# Editing a minibinder against the nascent polypeptide-associated complex protein

A phenylalanine sits in a loop near the N terminus of the target, the nascent polypeptide-associated complex protein. The site also takes in helical leucines and several methionines, some of them on strands.

Target sequence: MRGFSSRELRRLMRRLGMEMKPIENVQRVIIEAEDRNYIVEQPQVLVMSMRKGETVVQIFGKLKEEEKKEAKEALEISEEDVELVASQTGVSKEEARKALIEAEGDIAAAILLLEARKGA

Starting binder, 68 residues: SDIEEKIMMLPIGVPAIEYLVKEHPGISKEKKDIIEKRVDNLVDNIDKLTYEEIRKGLKEILDLVLKQ

This is the structural model for those sequences.
């Protein structure tokens, strides 16, 4: 079967200023949302380009959904790190701990988050 | 617009039909030939067909793919 790969369909799309190209040999597509990830293993992927630079991506395959656990709360946030962040920013230990959790244990990122809150 | 909707139905719908045919290996060769001919007819005649005729044509093809 040659449906979507037919010369006639491609000719029609060119008349309309559109182009469709497959992305070959895709191992997986990952869609990262705030509370979960969506994964398609070994998908067929087609990219359709339009005259104004916009693109549409079609992904064909079986969609798997993974919840993002609160595994970020299982990050090893030591009291030493909390004290360091608190001392560097001047905030309470509670505020420093929250920032470290938001920053996924990254001390520099936590300090930047707290600095941004002060300047807002 | 009506023209953009009509035009987009084939670039979106035809690849989906082809994917589904590939994922249903029990579809007979005769049925695959019918599906291919119907897809070709829609593509070849897009300028003559209305939006509703294309939509109906795609639905009928999809029914052939999915129903046993």
């Amino acid at each position: 079967m040659r449906g979507f790969s037919s010369r006639e369909l491609r000719r029609l799309m060119r008349r309309l200023g559109m182009e469709m190209k497959p992305i070959e040999n895709v191992q997986r597509v990952i869609i990262e949302a705030e509370d979960r990830n969506y994964i398609v293993e070994q998908p067929q992927v087609l990219v359709m380009s339009m005259r104004k630079g916009e693109t549409v991506v079609q992904i064909f395959g079986k969609l798997k959904e993974e919840e993002k656990k609160e595994a970020k709360e299982a990050l090893e946030i030591s009291e030493e790190d909390v004290e360091l962040v608190a001392s560097q920013t001047g905030v309470s230990k509670e505020e420093a701990r929250k920032a470290l959790i938001e920053a996924e244990g990254d001390i520099a990122a936590a300090i930047l988050l707290l600095e941004a809150r002060k300047g807002a | 617009s009506d023209i953009e909707e009509k035009i987009m139905m084939l670039p979106i719908g035809v690849p989906a039909i082809e994917y589904l045919v590939k994922e249903h290996p029990g579809i007979s060769k005769e049925k695959k030939d019918i599906i291919e001919k119907r897809v070709d007819n829609l593509v070849d005649n897009i300028d003559k067909l209305t939006y509703e005729e294309i939509r109906k044509g795609l639905k009928e093809i999809l029914d052939l793919v999915l129903k046993q």

All structures and binding outcomes here were predicted by computation, and none was measured. Each trial edited the baseline, meaning the best design up to that point. The starting binder could not be placed reliably on the target.

## Trial 1

Binder Met8 to Tyr, Leu10 to Phe, Glu18 to Trp and Val43 to Phe together reduced predicted binding. All four introduced aromatic rings, at position 43 in helix 2 and otherwise in helix 1. Neither design had a dependable pose, so contacts could not explain the loss.

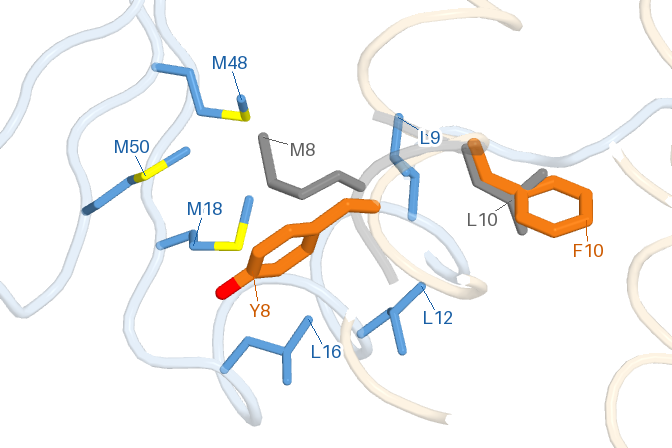
Binder Met8 to Tyr and Leu10 to Phe, old side chains gray and new ones orange, with target residues including Leu9, Met18 and Met48 in blue. Here and below, any dashes link polar atoms that lie close in one sampled model; a bond that most other predictions lack is treated as absent in the text.

## Trial 2

There was reason to expect that binder Pro15 to Ile, Ile17 to Leu, Glu18 to Arg and Glu36 to Lys made binding weaker. The set removed a helix 1 proline and reversed a charge in each of helices 1 and 2. Placement stayed uncertain, and no single edit could be blamed.

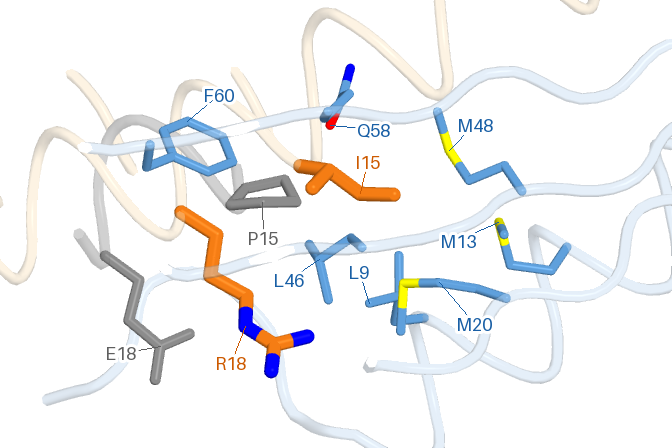
Binder Pro15 to Ile and Glu18 to Arg, with target Met20, Leu46 and Phe60.

## Trial 3

For this binder, Leu10 to Ile, Pro11 to Asp, Glu36 to Asp and Asp44 to Arg were predicted to be roughly binding-neutral as a set. A carboxylate replaced a helix 1 proline and a helix 2 charge was reversed, but no clear interface emerged.

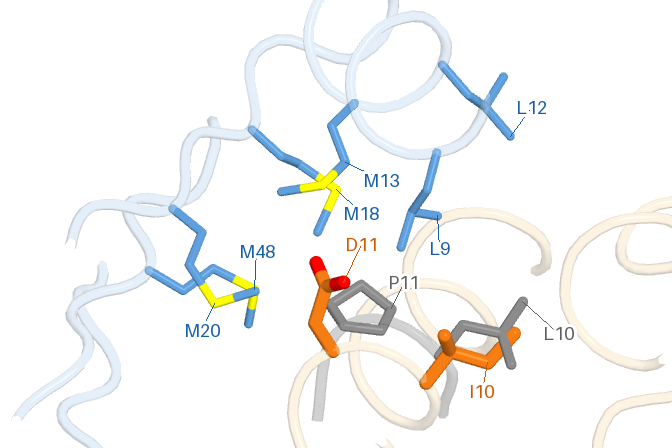
Binder Pro11 to Asp and Leu10 to Ile, with target Leu9, Met13 and Met18.

## Trial 4

Changing binder Ile7 to Leu resulted in a predicted loss of binding. This helix 1 edit kept the side chain's size and hydrophobicity while moving its branch point. Without a trustworthy pose, the cause remained unknown.

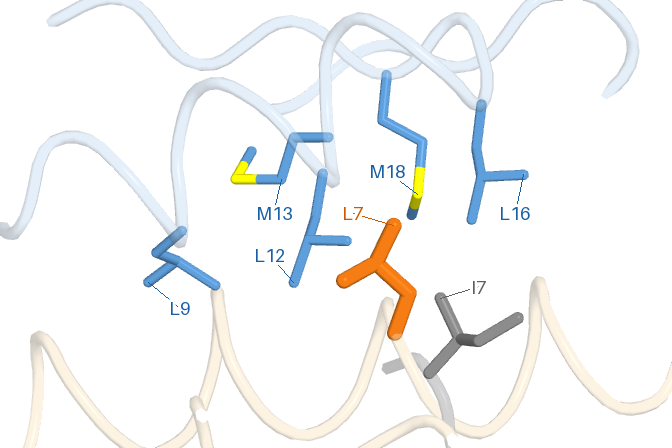
Binder Ile7 to Leu, with target Leu12, Met13 and Leu16.

## Trial 5

Our calculations indicated that binder Glu18 to Ser was about neutral toward complex formation. Trading a negative charge for a small hydroxyl in helix 1 left the docking unresolved.

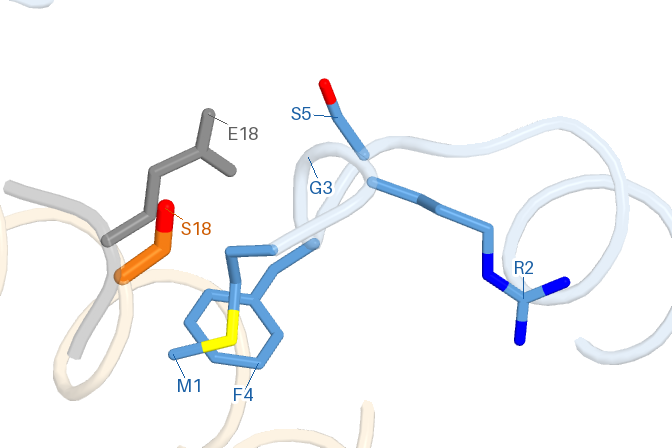
Binder Glu18 to Ser, with target Gly3, Phe4 and Ser5.

## Trial 6

What binder Val43 to Phe did, basically, was leave predicted binding as it was. The larger helix 2 side chain produced no settled pose, and alone it did not reproduce the loss in trial 1. The starting design remained the baseline.

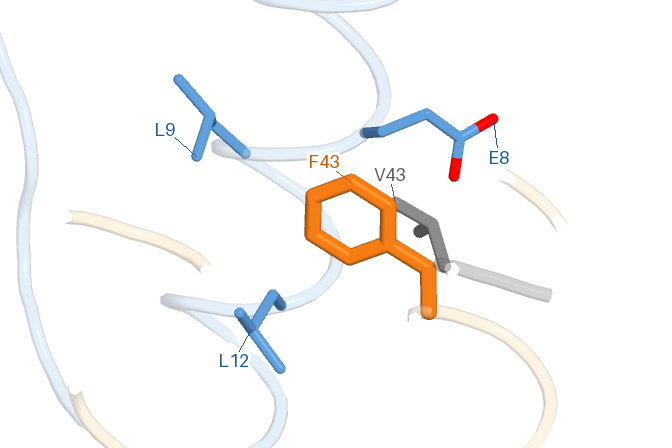
Binder Val43 to Phe, with target Glu8, Leu9 and Leu12.

## Trial 7

There was reason to expect that binder Pro11 to Ala made binding far stronger. A well-defined pose appeared, with Ala11 in helix 1 resting against the target's helical Met13. The edit entered the baseline.

Proline lacks the amide hydrogen used in helical hydrogen bonding, so alanine may have steadied the helix while offering methionine a small nonpolar partner. Aspartate had also removed this proline in trial 3, without benefit. Its charge probably suited this surface poorly, although the accompanying edits clouded that comparison.

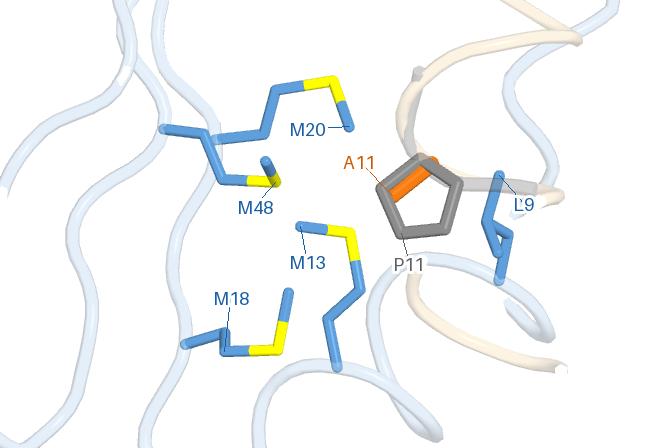
Binder Pro11 to Ala, with target Leu9, Met13 and Met20.

## Trial 8

For this binder, Val39 to Phe was computed to be about binding-neutral. The helix 2 valine had grazed target Phe4, whereas the new ring found no consistent partner. Binder Leu10 picked up contact with target Leu9, but the edit was not kept.

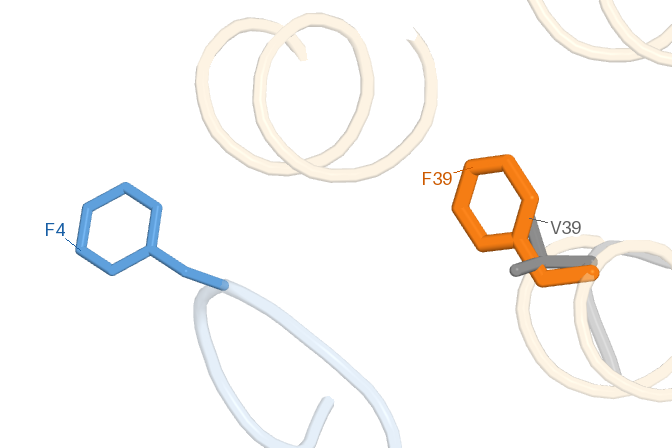
Binder Val39 to Phe, with target Phe4.

## Trial 9

When the binder took on Ile12 to Leu, the result was essentially no change in predicted binding. The helix 1 isoleucine had only brushed the target's strand residues Met48 and Gln58. Leucine settled against Met48 and made a backbone hydrogen bond to Gln58, while binder Tyr19 reached target Gly61. Despite these added contacts, the baseline stayed as it was.

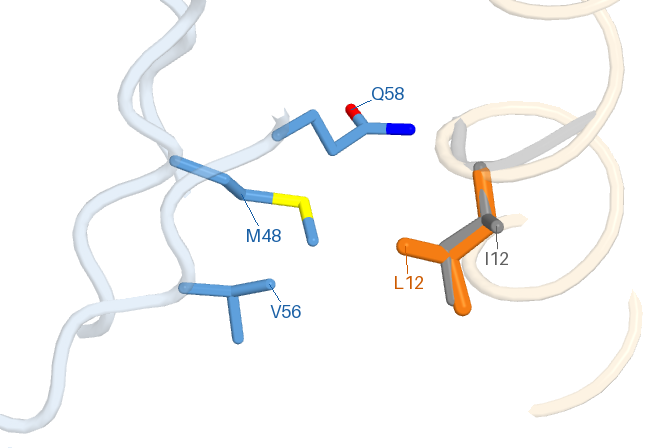
Binder Ile12 to Leu, with target Met48, Val56 and Gln58.

## Trial 10

Our calculations indicated that binder Ile7 to Val, Ile12 to Leu, Glu36 to Gln and Asp44 to Ser together favored complex formation. All four were carried forward.

In helix 1, Val7 kept isoleucine's contacts with target Leu12, Met13 and Leu16. Binder Leu12 lay against target Met48 and Gln58, again with the backbone hydrogen bond. In helix 2, Gln36 retained glutamate's packing against target Phe4 and added a hydrogen bond to that residue's backbone. Binder Ser44, like the aspartate, only skimmed target Glu8. Elsewhere, binder Val14 shifted from target Leu9 to Ser5, and binder Pro15 left target Met20.

Glutamine's amide can donate a hydrogen bond where a carboxylate cannot, making it a plausible contributor, but the gain could not be assigned to one edit.

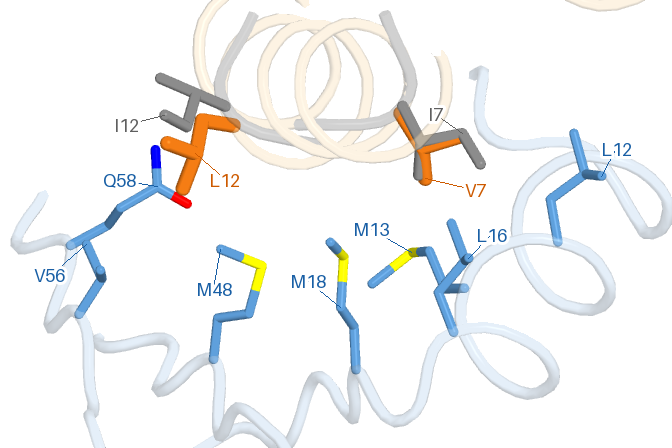
Binder Ile7 to Val and Ile12 to Leu, with target Leu12, Met13, Leu16, Met48 and Gln58.

## Trial 11

What binder Leu10 to Phe, Leu12 to Tyr, Pro15 to Leu and Ala16 to Ile did was reduce predicted binding sharply. These helix 1 positions had covered target Leu9, Leu46, Met48, Gln58 and Phe60, and afterward the binder could no longer be placed reliably. Every replacement was larger, so crowding seemed likely, though no individual cause was isolated.

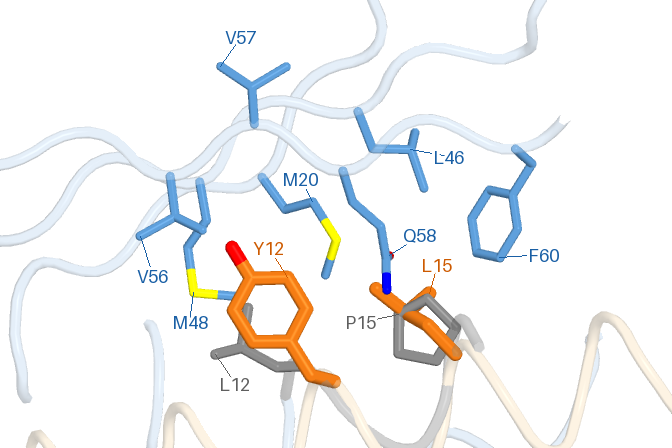
Binder Leu12 to Tyr and Pro15 to Leu, with target Leu46, Met48, Gln58 and Phe60.

## Trial 12

There was reason to expect that binder Gln36 to Ile made binding weaker. Isoleucine still leaned on target Phe4, but the hydrogen bond to its backbone disappeared. That loss probably mattered, since loop backbones often expose polar groups that a hydrocarbon cannot satisfy. A new hydrogen bond from binder Glu18 to target Ser5 evidently did not compensate.

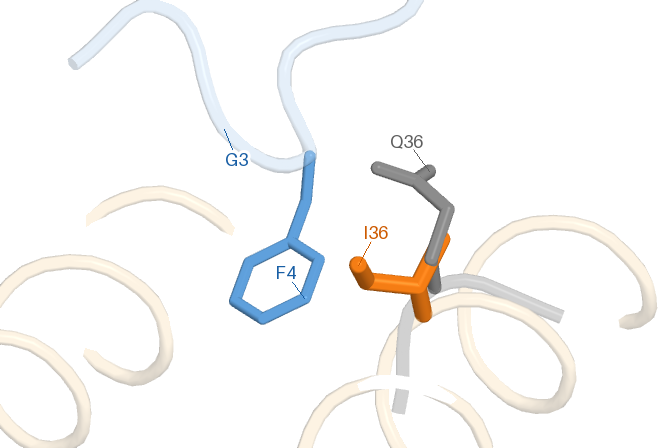
Binder Gln36 to Ile, with target Gly3 and Phe4.

## Trial 13

For this binder, Ile17 to Thr hindered modelled binding. The helix 1 isoleucine had pressed against target Phe4, while the smaller, more polar threonine held no lasting contact. The ring presumably lost useful nonpolar cover, outweighing gains elsewhere such as binder Val7 reaching target Met18.

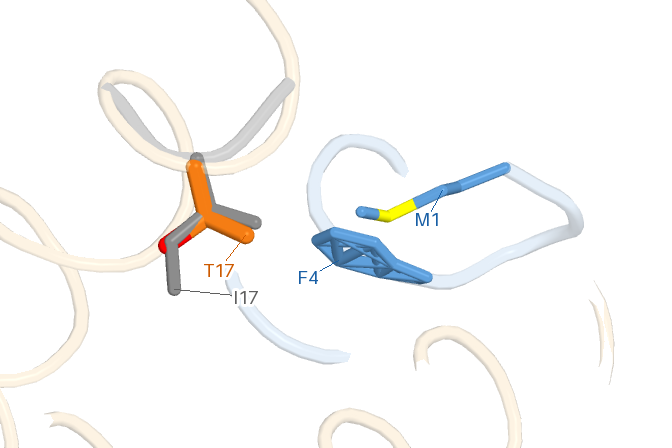
Binder Ile17 to Thr, with target Met1 and Phe4.

## Trial 14

Had the binder taken on Leu12 to Trp, the expected result would have been a loss of binding. Tryptophan preserved the contacts with target Met48 and Gln58, including the backbone hydrogen bond, and added target Val56. The contacts therefore did not explain the loss, though the bulky indole may have fitted with some strain.

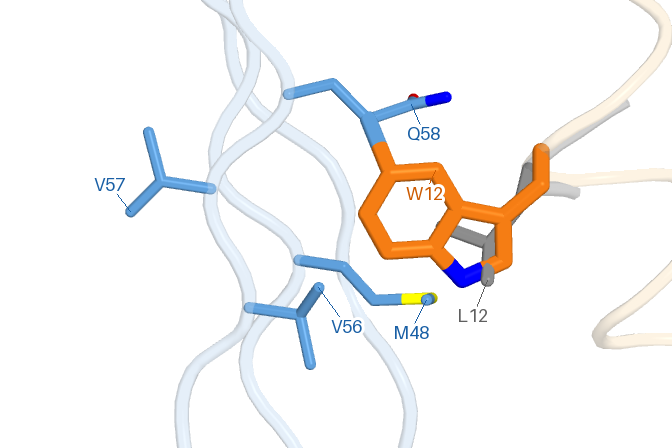
Binder Leu12 to Trp, with target Met48, Val56 and Gln58.

## Trial 15

Our calculations indicated that binder Lys22 to Met was about neutral toward complex formation. Methionine in helix 1 made fuller contact with target Gln44 than lysine had, but covering a polar strand residue perhaps offered little. The baseline was still the design from trial 10.

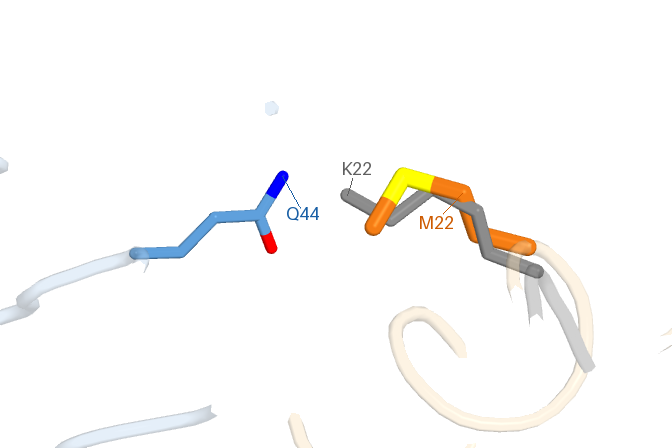
Binder Lys22 to Met, with target Gln44.

## Trial 16

What binder Val39 to Phe did on this baseline was boost predicted binding, and the edit was kept. Where valine had hardly reached target Phe4, the new ring packed against it. Binder Leu12 also gained target Val56, while binder Glu18 lost a hydrogen bond to the backbone of target Ser5.

The same edit had been neutral in trial 8. The edits adopted in trial 10 may have positioned the target loop and binder helix 2 so that the aromatic rings could meet.

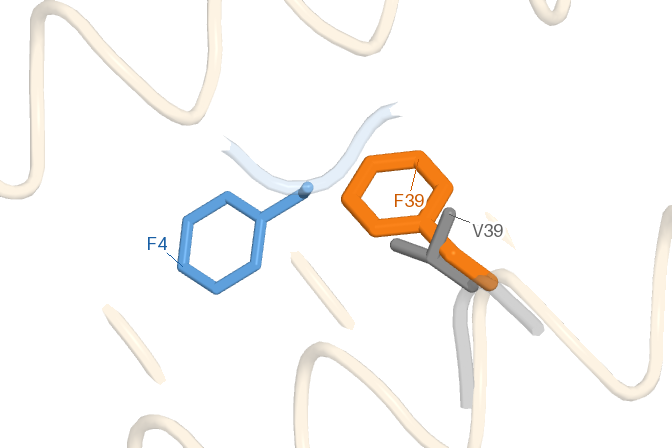
Binder Val39 to Phe, with target Phe4.

## The final design and the target's preferences

The best design came from trial 16 and was predicted to bind far better than the start. It carried Ile7 to Val, Pro11 to Ala, Ile12 to Leu, Glu36 to Gln, Val39 to Phe and Asp44 to Ser.

Final sequence: SDIEEKVMMLALGVPAIEYLVKEHPGISKEKKDIIQKRFDNLVSNIDKLTYEEIRKGLKEILDLVLKQ

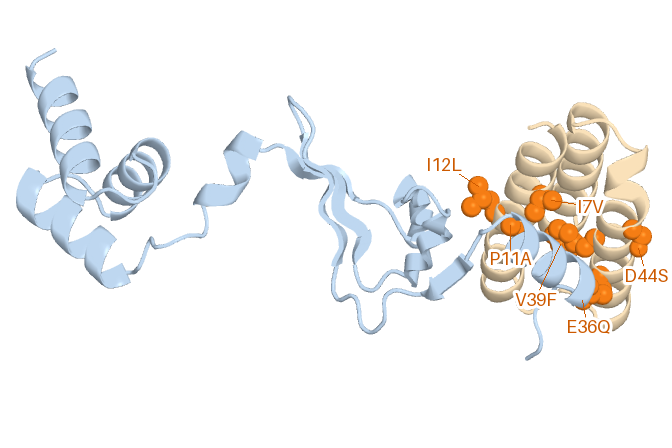
The whole final complex, with the target pale blue, the binder pale orange and side chains that differ from the start as orange spheres.

The predictions favored surrounding target Phe4 from both helices, with binder Val14, Ile17, Glu18, Val21, Ile35, Gln36 and Phe39. They preferred a hydrophobic side chain at binder position 17, an amide able to bond to the loop backbone at 36 and, once the other edits were present, an aromatic ring at 39.

Along binder helix 1, they favored modest nonpolar side chains: Val7 and especially Ala11 against the target's helical residues, and leucine or isoleucine at 12 facing the strands. Binder Met8 met target Met18, Met48 and Met50, while binder Pro15 and Ala16 covered target Phe60.

The predictions argued against proline at binder position 11, tryptophan at 12, threonine at 17, isoleucine at 36, and enlarging several helix 1 contact residues at once.